Mutations in a minibinder against an HPt domain-containing protein

A phenylalanine sits in the middle of the binding site on the target, an HPt domain-containing protein from Eubacteriales, in a mostly helical, nonpolar patch with charged edges. All structures and outcomes here are computed predictions, untested by experiment.

Target sequence: MVDFHKLRELGFDSENAKERFLGSEEFYFSCMKIYIRANDIAKLTELCRACDWENALECVHTMKGSTGNLALYGLYSHYSAMTDLFRSGEPLKAASLLPEAQEMEEKMRSAAGFYSAPEDV

Starting binder: DDEVAKVLKVLEKRKKELYKKRRESPGDSDLIKKIEKRLGYAEDLKDWVISFDRRERRRQRERRGRDRHN

Predicted complex (target, then binder):
């Protein structure tokens, strides 16, 4: 069950989502579960900590595509900005956007009824 | 993966329904355009889910460690 009102705070585009998912909330939730299970935000965090900028770029570019498919345009725009910064040779600026991305990802998980366990992040 | 399989099943069913509706509506160019847009979205989601499944299978193999031949 997805709280679509909470997703609006993340730039959820309900009109685009209705087109993509043919108005099925259950189908949307299934796709959201796939994204959450990939846990790409944890991978991006790890790659940025290791200063592995090439793989961080690939990861965030994948996340840009995923959030676009899920009509989460706040996250999409954020990851688009990170992608552009990595490509322009500004990886430290791209990585500086990570804390806000983590916050938005937590809000998205909460809206979908998935909580990061307090002992795991 | 169970969730991947469920999503692919939904997409296959929806593509069949959209193809049927397009066949039943020759000459309705506005409806045909809407159907083709929705088919495109279904293909985008299919590609995304397959890509996720491939990445997840690769990662699971790497996590188990490779049997080294030495």
């Amino acid at each position: 069950m997805v709280d679509f009102h909470k997703l609006r705070e993340l730039g959820f585009d309900s009109e685009n989502a209705k087109e993509r998912f043919l108005g099925s909330e259950e189908f949307y939730f299934s796709c959201m579960k796939i994204y959450i299970r990939a846990n790409d935000i944890a991978k991006l965090t790890e790659l940025c900590r290791a200063c592995d900028w090439e793989n961080a770029l690939e990861c965030v570019h994948t996340m840009k595509g995923s959030t676009g498919n899920l009509a989460l345009y706040g996250l999409y725009s954020h990851y688009s900005a990170m992608t552009d910064l990595f490509r322009s040779g500004e990886p430290l600026k791209a990585a500086s956007l990570l804390p806000e991305a983590q916050e938005m990802e937590e809000k998205m998980r909460s809206a979908a009824g998935f909580y990061s366990a307090p002992e795991d992040v | 993966d169970d969730e991947v399989a469920k999503v692919l099943k939904v997409l296959e069913k929806r593509k069949k329904e959209l193809y049927k509706k397009r066949r039943e509506s020759p000459g309705d160019s506005d409806l045909i355009k809407k159907i083709e847009k929705r088919l495109g979205y279904a293909e985008d989601l299919k590609d995304w889910v397959i890509s996720f499944d491939r990445r997840e299978r690769r990662r699971q193999r790497e996590r188990r460690g490779r049997d080294r031949h030495n």

The 70-residue binder met that phenylalanine, Phe27, with Val7, Val10 and Leu11 from its first helix and Leu45 from its second. Binder Trp48 lay against target Cys31, Ile34 and Tyr35 and hydrogen-bonded to Ser66. Each variant was made from, and compared with, the best design so far.

The modeled complex suggested that E3S/V7L/Y41V/R55N greatly loosened binding. Binder Ser3 lost the glutamate's salt bridge to target Lys33 and hydrogen bond to Ser30, and Leu7 no longer met target Ile34. Binder Val41 lost the tyrosine's hydrogen bond to target Asn16, while Asn55 made no lasting contact. The starting design was retained.

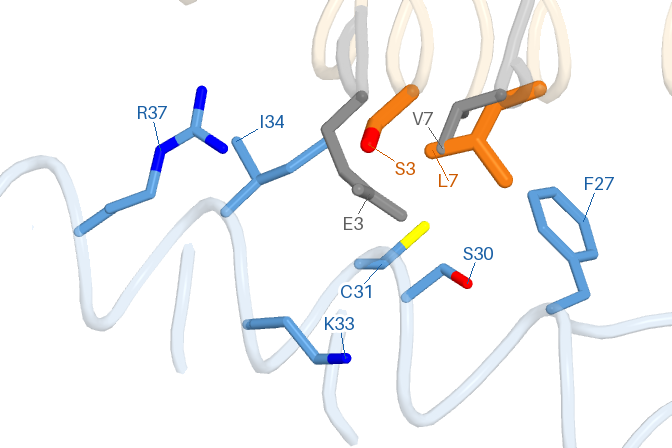
V7L and E3S near target Phe27, Ser30, Lys33 and Ile34, with old side chains gray, new ones orange and target residues blue. The close-ups each come from a single predicted structure, whose polar contacts are dashed; the discussion ignores those that don't recur across predictions.

Binding was evaluated for E3L/A42L, which was predicted to help. Binder Leu3 gave up the glutamate's polar bonds but lay against target Ser30, Lys33, Ile34 and Arg37. On the binder's second helix, Leu42 reached target Phe27, which alanine had not. Added nonpolar contact plausibly outweighed the lost salt bridge, and both mutations were carried forward.

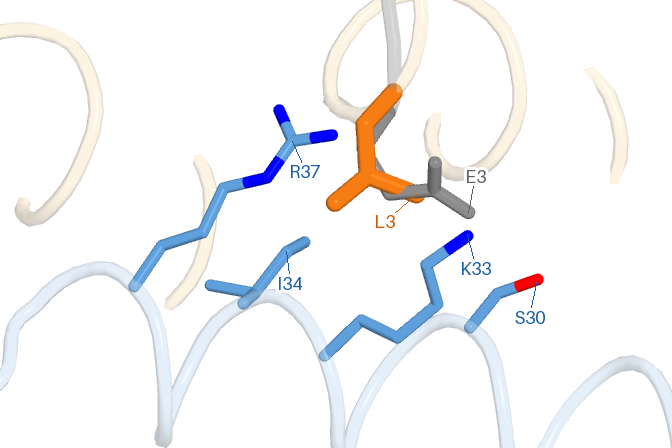
E3L beside target Ser30, Lys33, Ile34 and Arg37.

For L3M/L18K/L42I/R55E, the computed result was a large loss. Both new leucines were replaced, and a charge was introduced near target Leu22. The binder could not be placed reliably, so no contacts explained the loss.

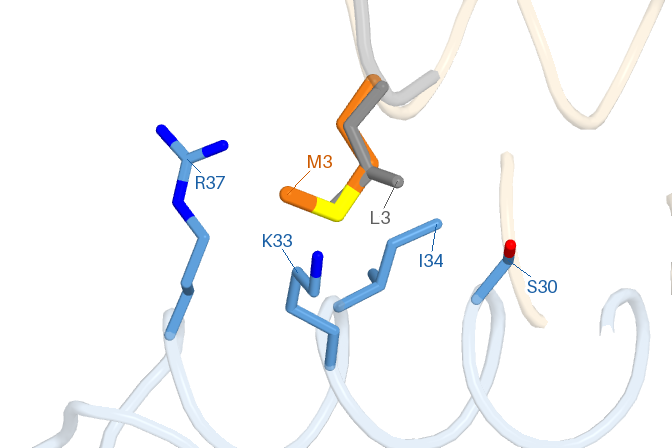
L3M beside target Ser30, Lys33, Ile34 and Arg37.

L3Y/L18F/L42Y, placed in the best design so far, shifted predicted binding sharply for the worse. No dependable complex emerged. Three aromatic rings may have been too bulky for the spaces the leucines had filled.

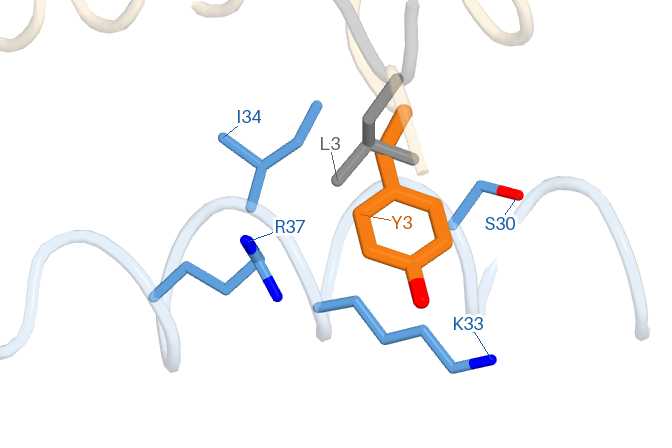
L3Y with target Ser30, Lys33, Ile34 and Arg37.

L42F/E56Q impaired modeled binding. Binder Phe42 rested on target Leu22 instead of Phe27, while binder position 56 had no lasting contact before or after. The change at 42 was thus the likelier cause, and a new salt bridge from binder Arg55 to target Asp40 did not compensate.

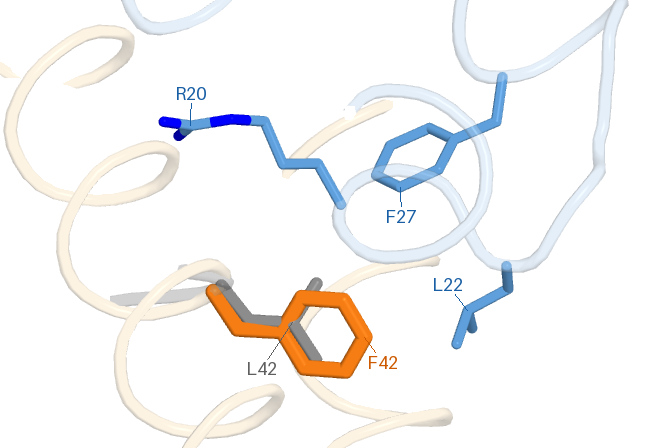
L42F among target Arg20, Leu22 and Phe27.

L3F/L11D/Y41R/F52W was predicted to bind far more loosely, and its position on the target was uncertain. Placing binder Asp11 where leucine had met target Phe27 was a plausible cost, since burying a charge is unfavorable, but no mutation was tested alone.

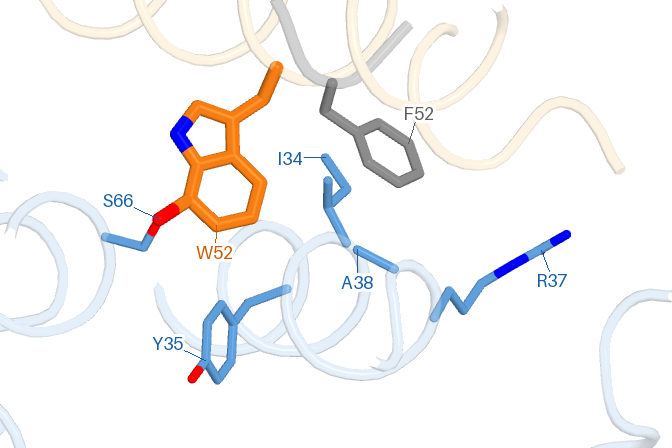
F52W near target Ile34, Tyr35, Arg37 and Ala38.

The modeled complex indicated that D1S/R38D/D44S loosened binding. Binder Ser1 only grazed target Arg37, and Ser44 gained a hydrogen bond to target Asn69, but binder Leu42 lost target Phe27. Binder Asp38 still touched target Leu22, where its charge may have been unwelcome so near target Glu19.

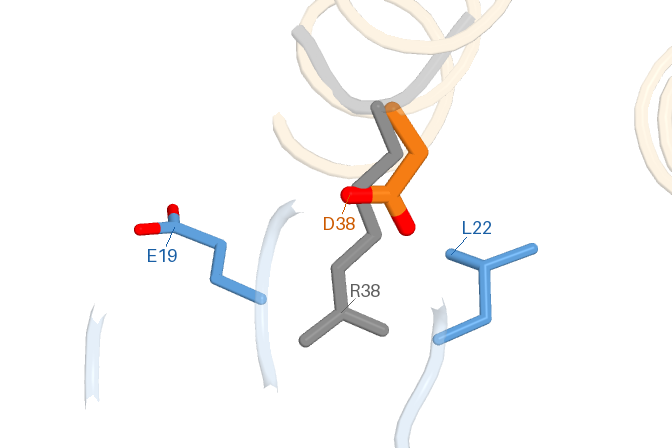
R38D beside target Glu19 and Leu22.

On evaluation, V10T/R38V/R55E helped predicted binding. Binder Thr10 and Val38 kept their predecessors' contacts with target Phe27 and Leu22, respectively, and binder Glu55 brushed target Lys43. The contacts changed too little to explain the gain, though valine may suit a leucine partner better than a charged side chain does. All three mutations were kept.

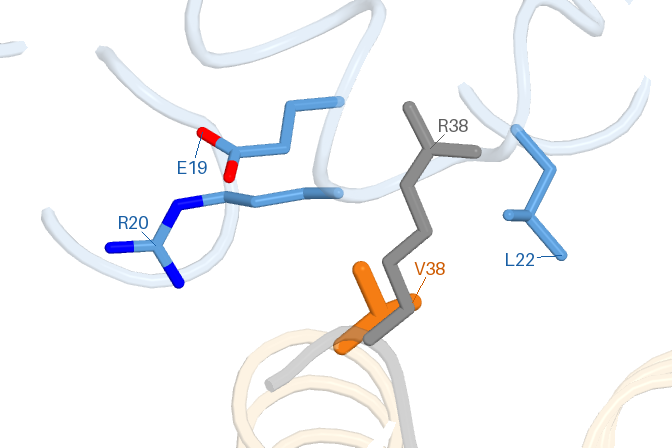
R38V beside target Glu19, Arg20 and Leu22.

The computed result for L11F/L45I/E55L/E56Q was a large loss relative to the best design so far. Binder Phe11 still met target Phe27, and binder Ile45 added target Arg20 to its partners, while the other two new residues stayed clear. However, binder Trp48 lost target Ile34 and binder Phe52 lost target Arg37, suggesting that the reshaped side chains had shifted the second helix.

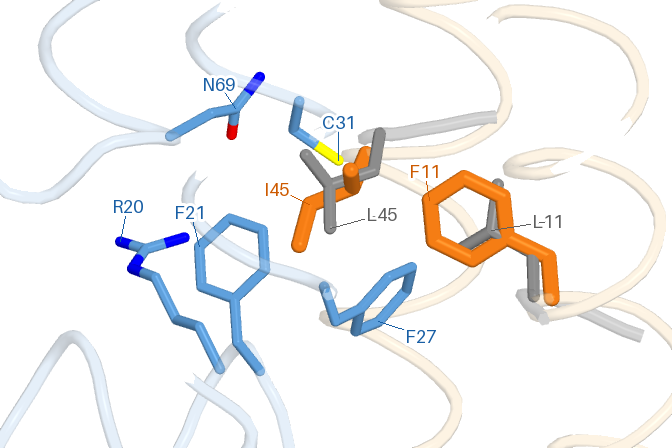
L45I and L11F near target Arg20, Phe21, Phe27 and Asn69.

Introducing L3F/K6L/R59M gave a strongly unfavorable shift in predicted binding. Binder Phe3 kept target Lys33 and Ile34 but lost Ser30 and Arg37, and binder Leu6 forfeited the lysine's salt bridge to target Glu26. Binder Met59 removed a positive charge near target Lys43, but any relief was outweighed.

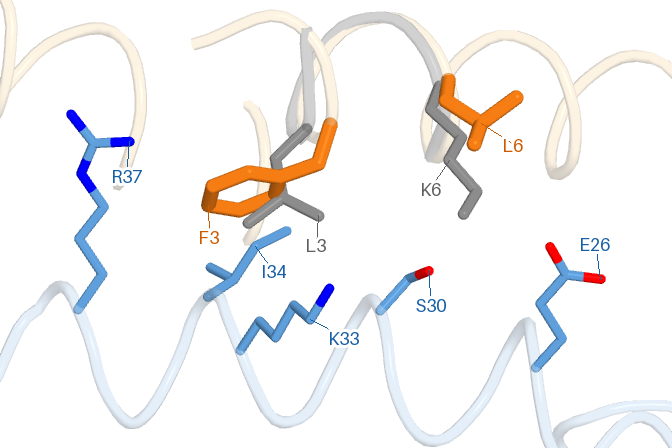
L3F and K6L near target Glu26, Ser30, Lys33 and Ile34.

L11I/R14N/K33A/F52V improved modeled binding. Binder Ile11 and Asn14 stayed on target Phe27 and Leu22, respectively, and binder position 33 remained outside the interface. Binder Val52 touched only target Ile34, where phenylalanine had also reached Arg37 and Ala38. Meanwhile, binder Leu42 gained target Leu22, and binder Leu45 gained target Phe27 and Cys31, although binder Trp48 left target Leu70. The smaller side chains may have let the central leucines settle closer. All four mutations were carried forward.

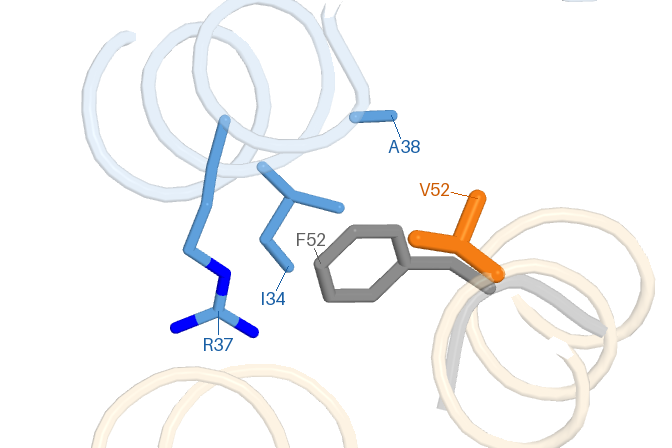
F52V beside target Ile34, Arg37 and Ala38.

A5Q/K37R was predicted to be about equal to the best design so far and was not kept. Binder position 5 stayed off the target, and arginine at binder position 37 preserved the lysine's salt bridge to target Glu19. Either positive side chain seemed adequate.

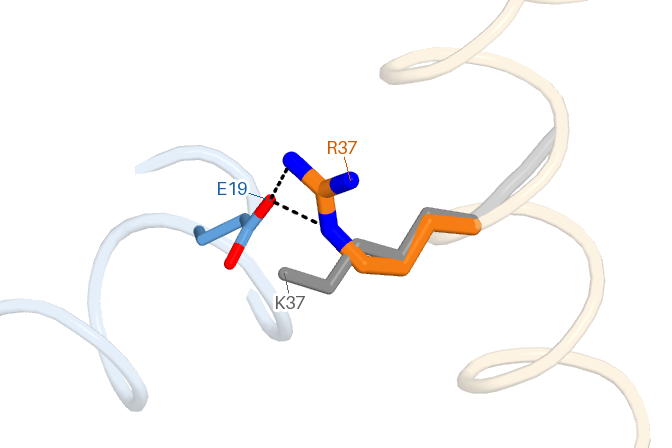
K37R beside target Glu19.

The modeled complex suggested that N14S/E56R left binding essentially unchanged, and neither mutation was adopted. Binder Ser14 still touched target Leu22. Binder Arg56 turned a salt bridge with target Arg37 into a pairing of like charges, so that peripheral bridge apparently contributed little.

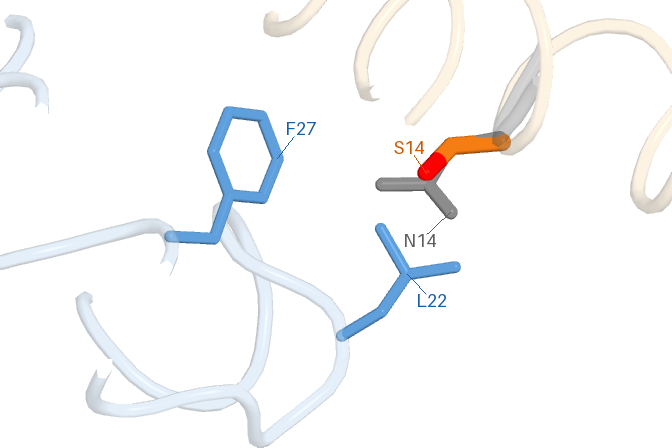
N14S near target Leu22 and Phe27.

Binding was assessed for L3M/V4A/I11R, which was predicted to hurt it badly. No reliable arrangement was found. Like the earlier aspartate, binder Arg11 put a charge at a position facing target Phe27, though the two mutations near target Ile34 could also have contributed.

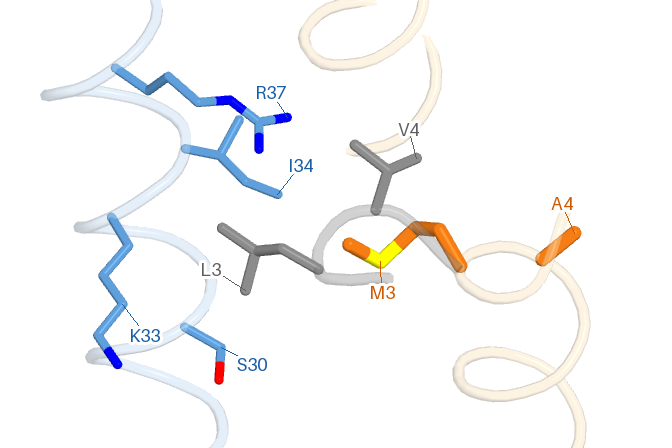
L3M and V4A, laid onto the earlier design's pose, near target Ser30, Lys33, Ile34 and Arg37.

For D1W/N14M/L42R/D44T, the outcome was a large loss in computed binding. Binder Trp1 lost the aspartate's salt bridge to target Arg37, Met14 gained contact with target Phe27, and Thr44 remained marginal. Binder Arg42 hydrogen-bonded to the backbone of target Arg20 but left Phe27, probably a poor exchange in this nonpolar patch.

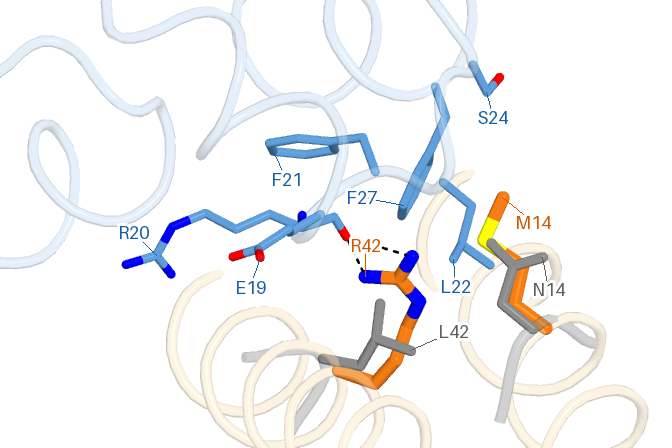
L42R and N14M among target Arg20, Leu22 and Phe27.

K6Y/N14D, placed in the best design so far, left predicted binding about where it was and was not retained. Binder Tyr6 lay against target Glu26 and Ser30, perhaps making up for the lysine's polar bonds to them. Binder Asp14 stayed on target Leu22, although binder Val38 and Leu42 lost that contact.

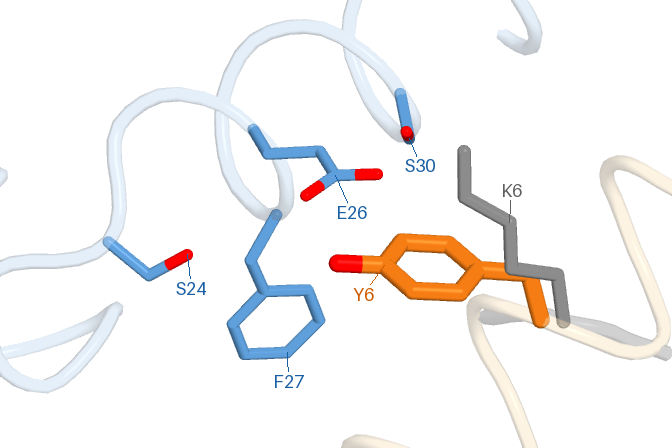
K6Y near target Glu26, Phe27 and Ser30.

V7W/V38R/L45H/W48V severely impaired modeled binding and gave no trustworthy complex. Three of the replaced binder residues had surrounded target Cys31. Crowding at binder position 7, polarity at 45 and removal of the tryptophan ring at 48 could each have disrupted that cluster.

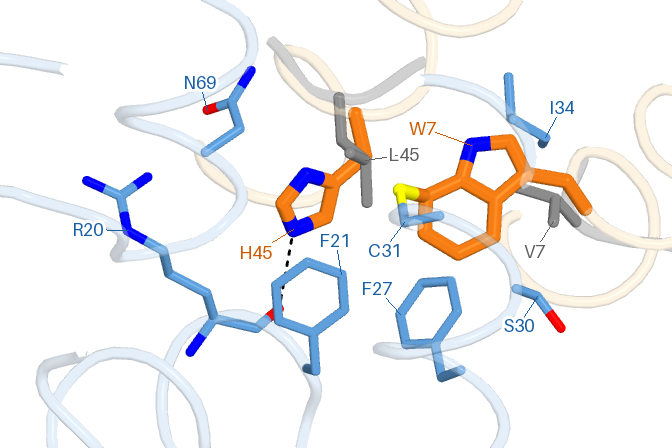
L45H and V7W near target Phe21, Phe27, Cys31 and Ile34.

D1F/K37Q/E56D was expected to bind more loosely than the best design so far. Binder positions 1 and 56 both lost salt bridges to target Arg37, and binder Gln37 lost the bridge to target Glu19, which binder Lys34 took over. Losing several charge pairs together may have mattered more than losing one.

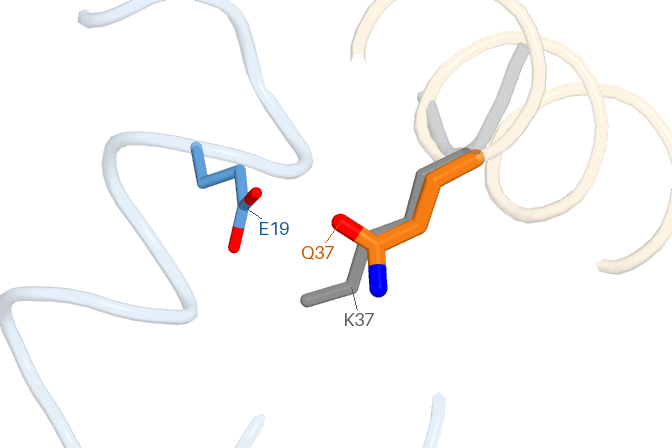
K37Q beside target Glu19.

The modeled complex indicated that L18F/Y41H/L45F/E56D greatly loosened binding. Binder Phe18 stayed on target Leu22, but His41 lost the tyrosine's hydrogen bond to target Asn16 and its contact with Glu19. Binder Phe45 and Val7 no longer met target Cys31, and the shorter binder Asp56 made no bridge to target Arg37. Any of these changes could have contributed.

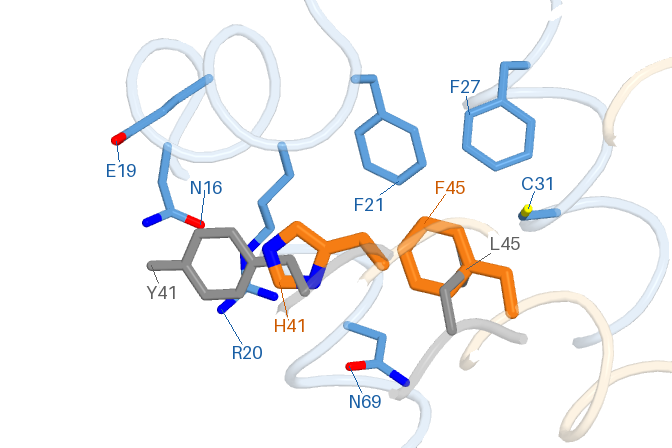
L45F and Y41H near target Asn16, Glu19, Phe21, Phe27 and Cys31.

The best design overall carried E3L/V10T/L11I/R14N/K33A/R38V/A42L/F52V/R55E. It was predicted to bind far better than the starting design, with a confidently modeled interface.

Final binder: DDLVAKVLKTIEKNKKELYKKRRESPGDSDLIAKIEKVLGYLEDLKDWVISVDREERRRQRERRGRDRHN

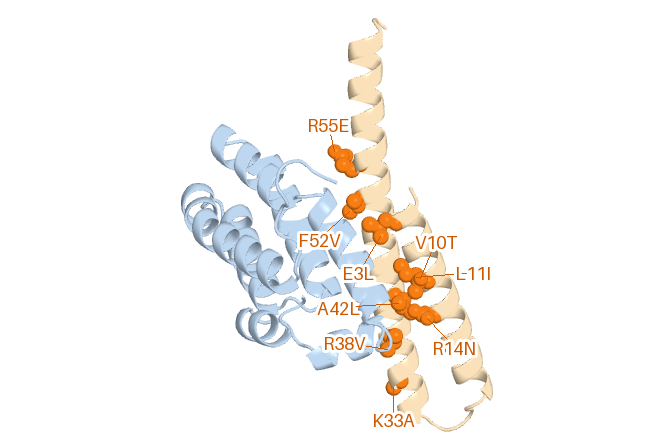
The final complex, with the target pale blue, the binder pale orange and side chains that differ from the start as orange spheres.

The predictions favored a binder that covered target Leu22, Phe27, Cys31 and Ile34 with medium-sized aliphatic side chains: Leu3, Val7 and Ile11 on its first helix, and Val38, Leu42, Leu45, Val49 and Val52 on its second. Two binder aromatics combined packing with hydrogen bonds, Tyr41 to target Asn16 and Trp48 to target Ser66, and every variant replacing either fared far worse. At the rim, the favored design paired a positive residue at binder position 37 with target Glu19, and acidic residues with target Arg37. Binder positions 5 and 14 tolerated polar substitutions.

The predictions argued against charges at binder positions 11 and 42, aromatic rings at 3, 7, 11, 42 and 45, and removing several rim salt bridges at once. Because every variant combined mutations, these preferences for individual positions remained inferences.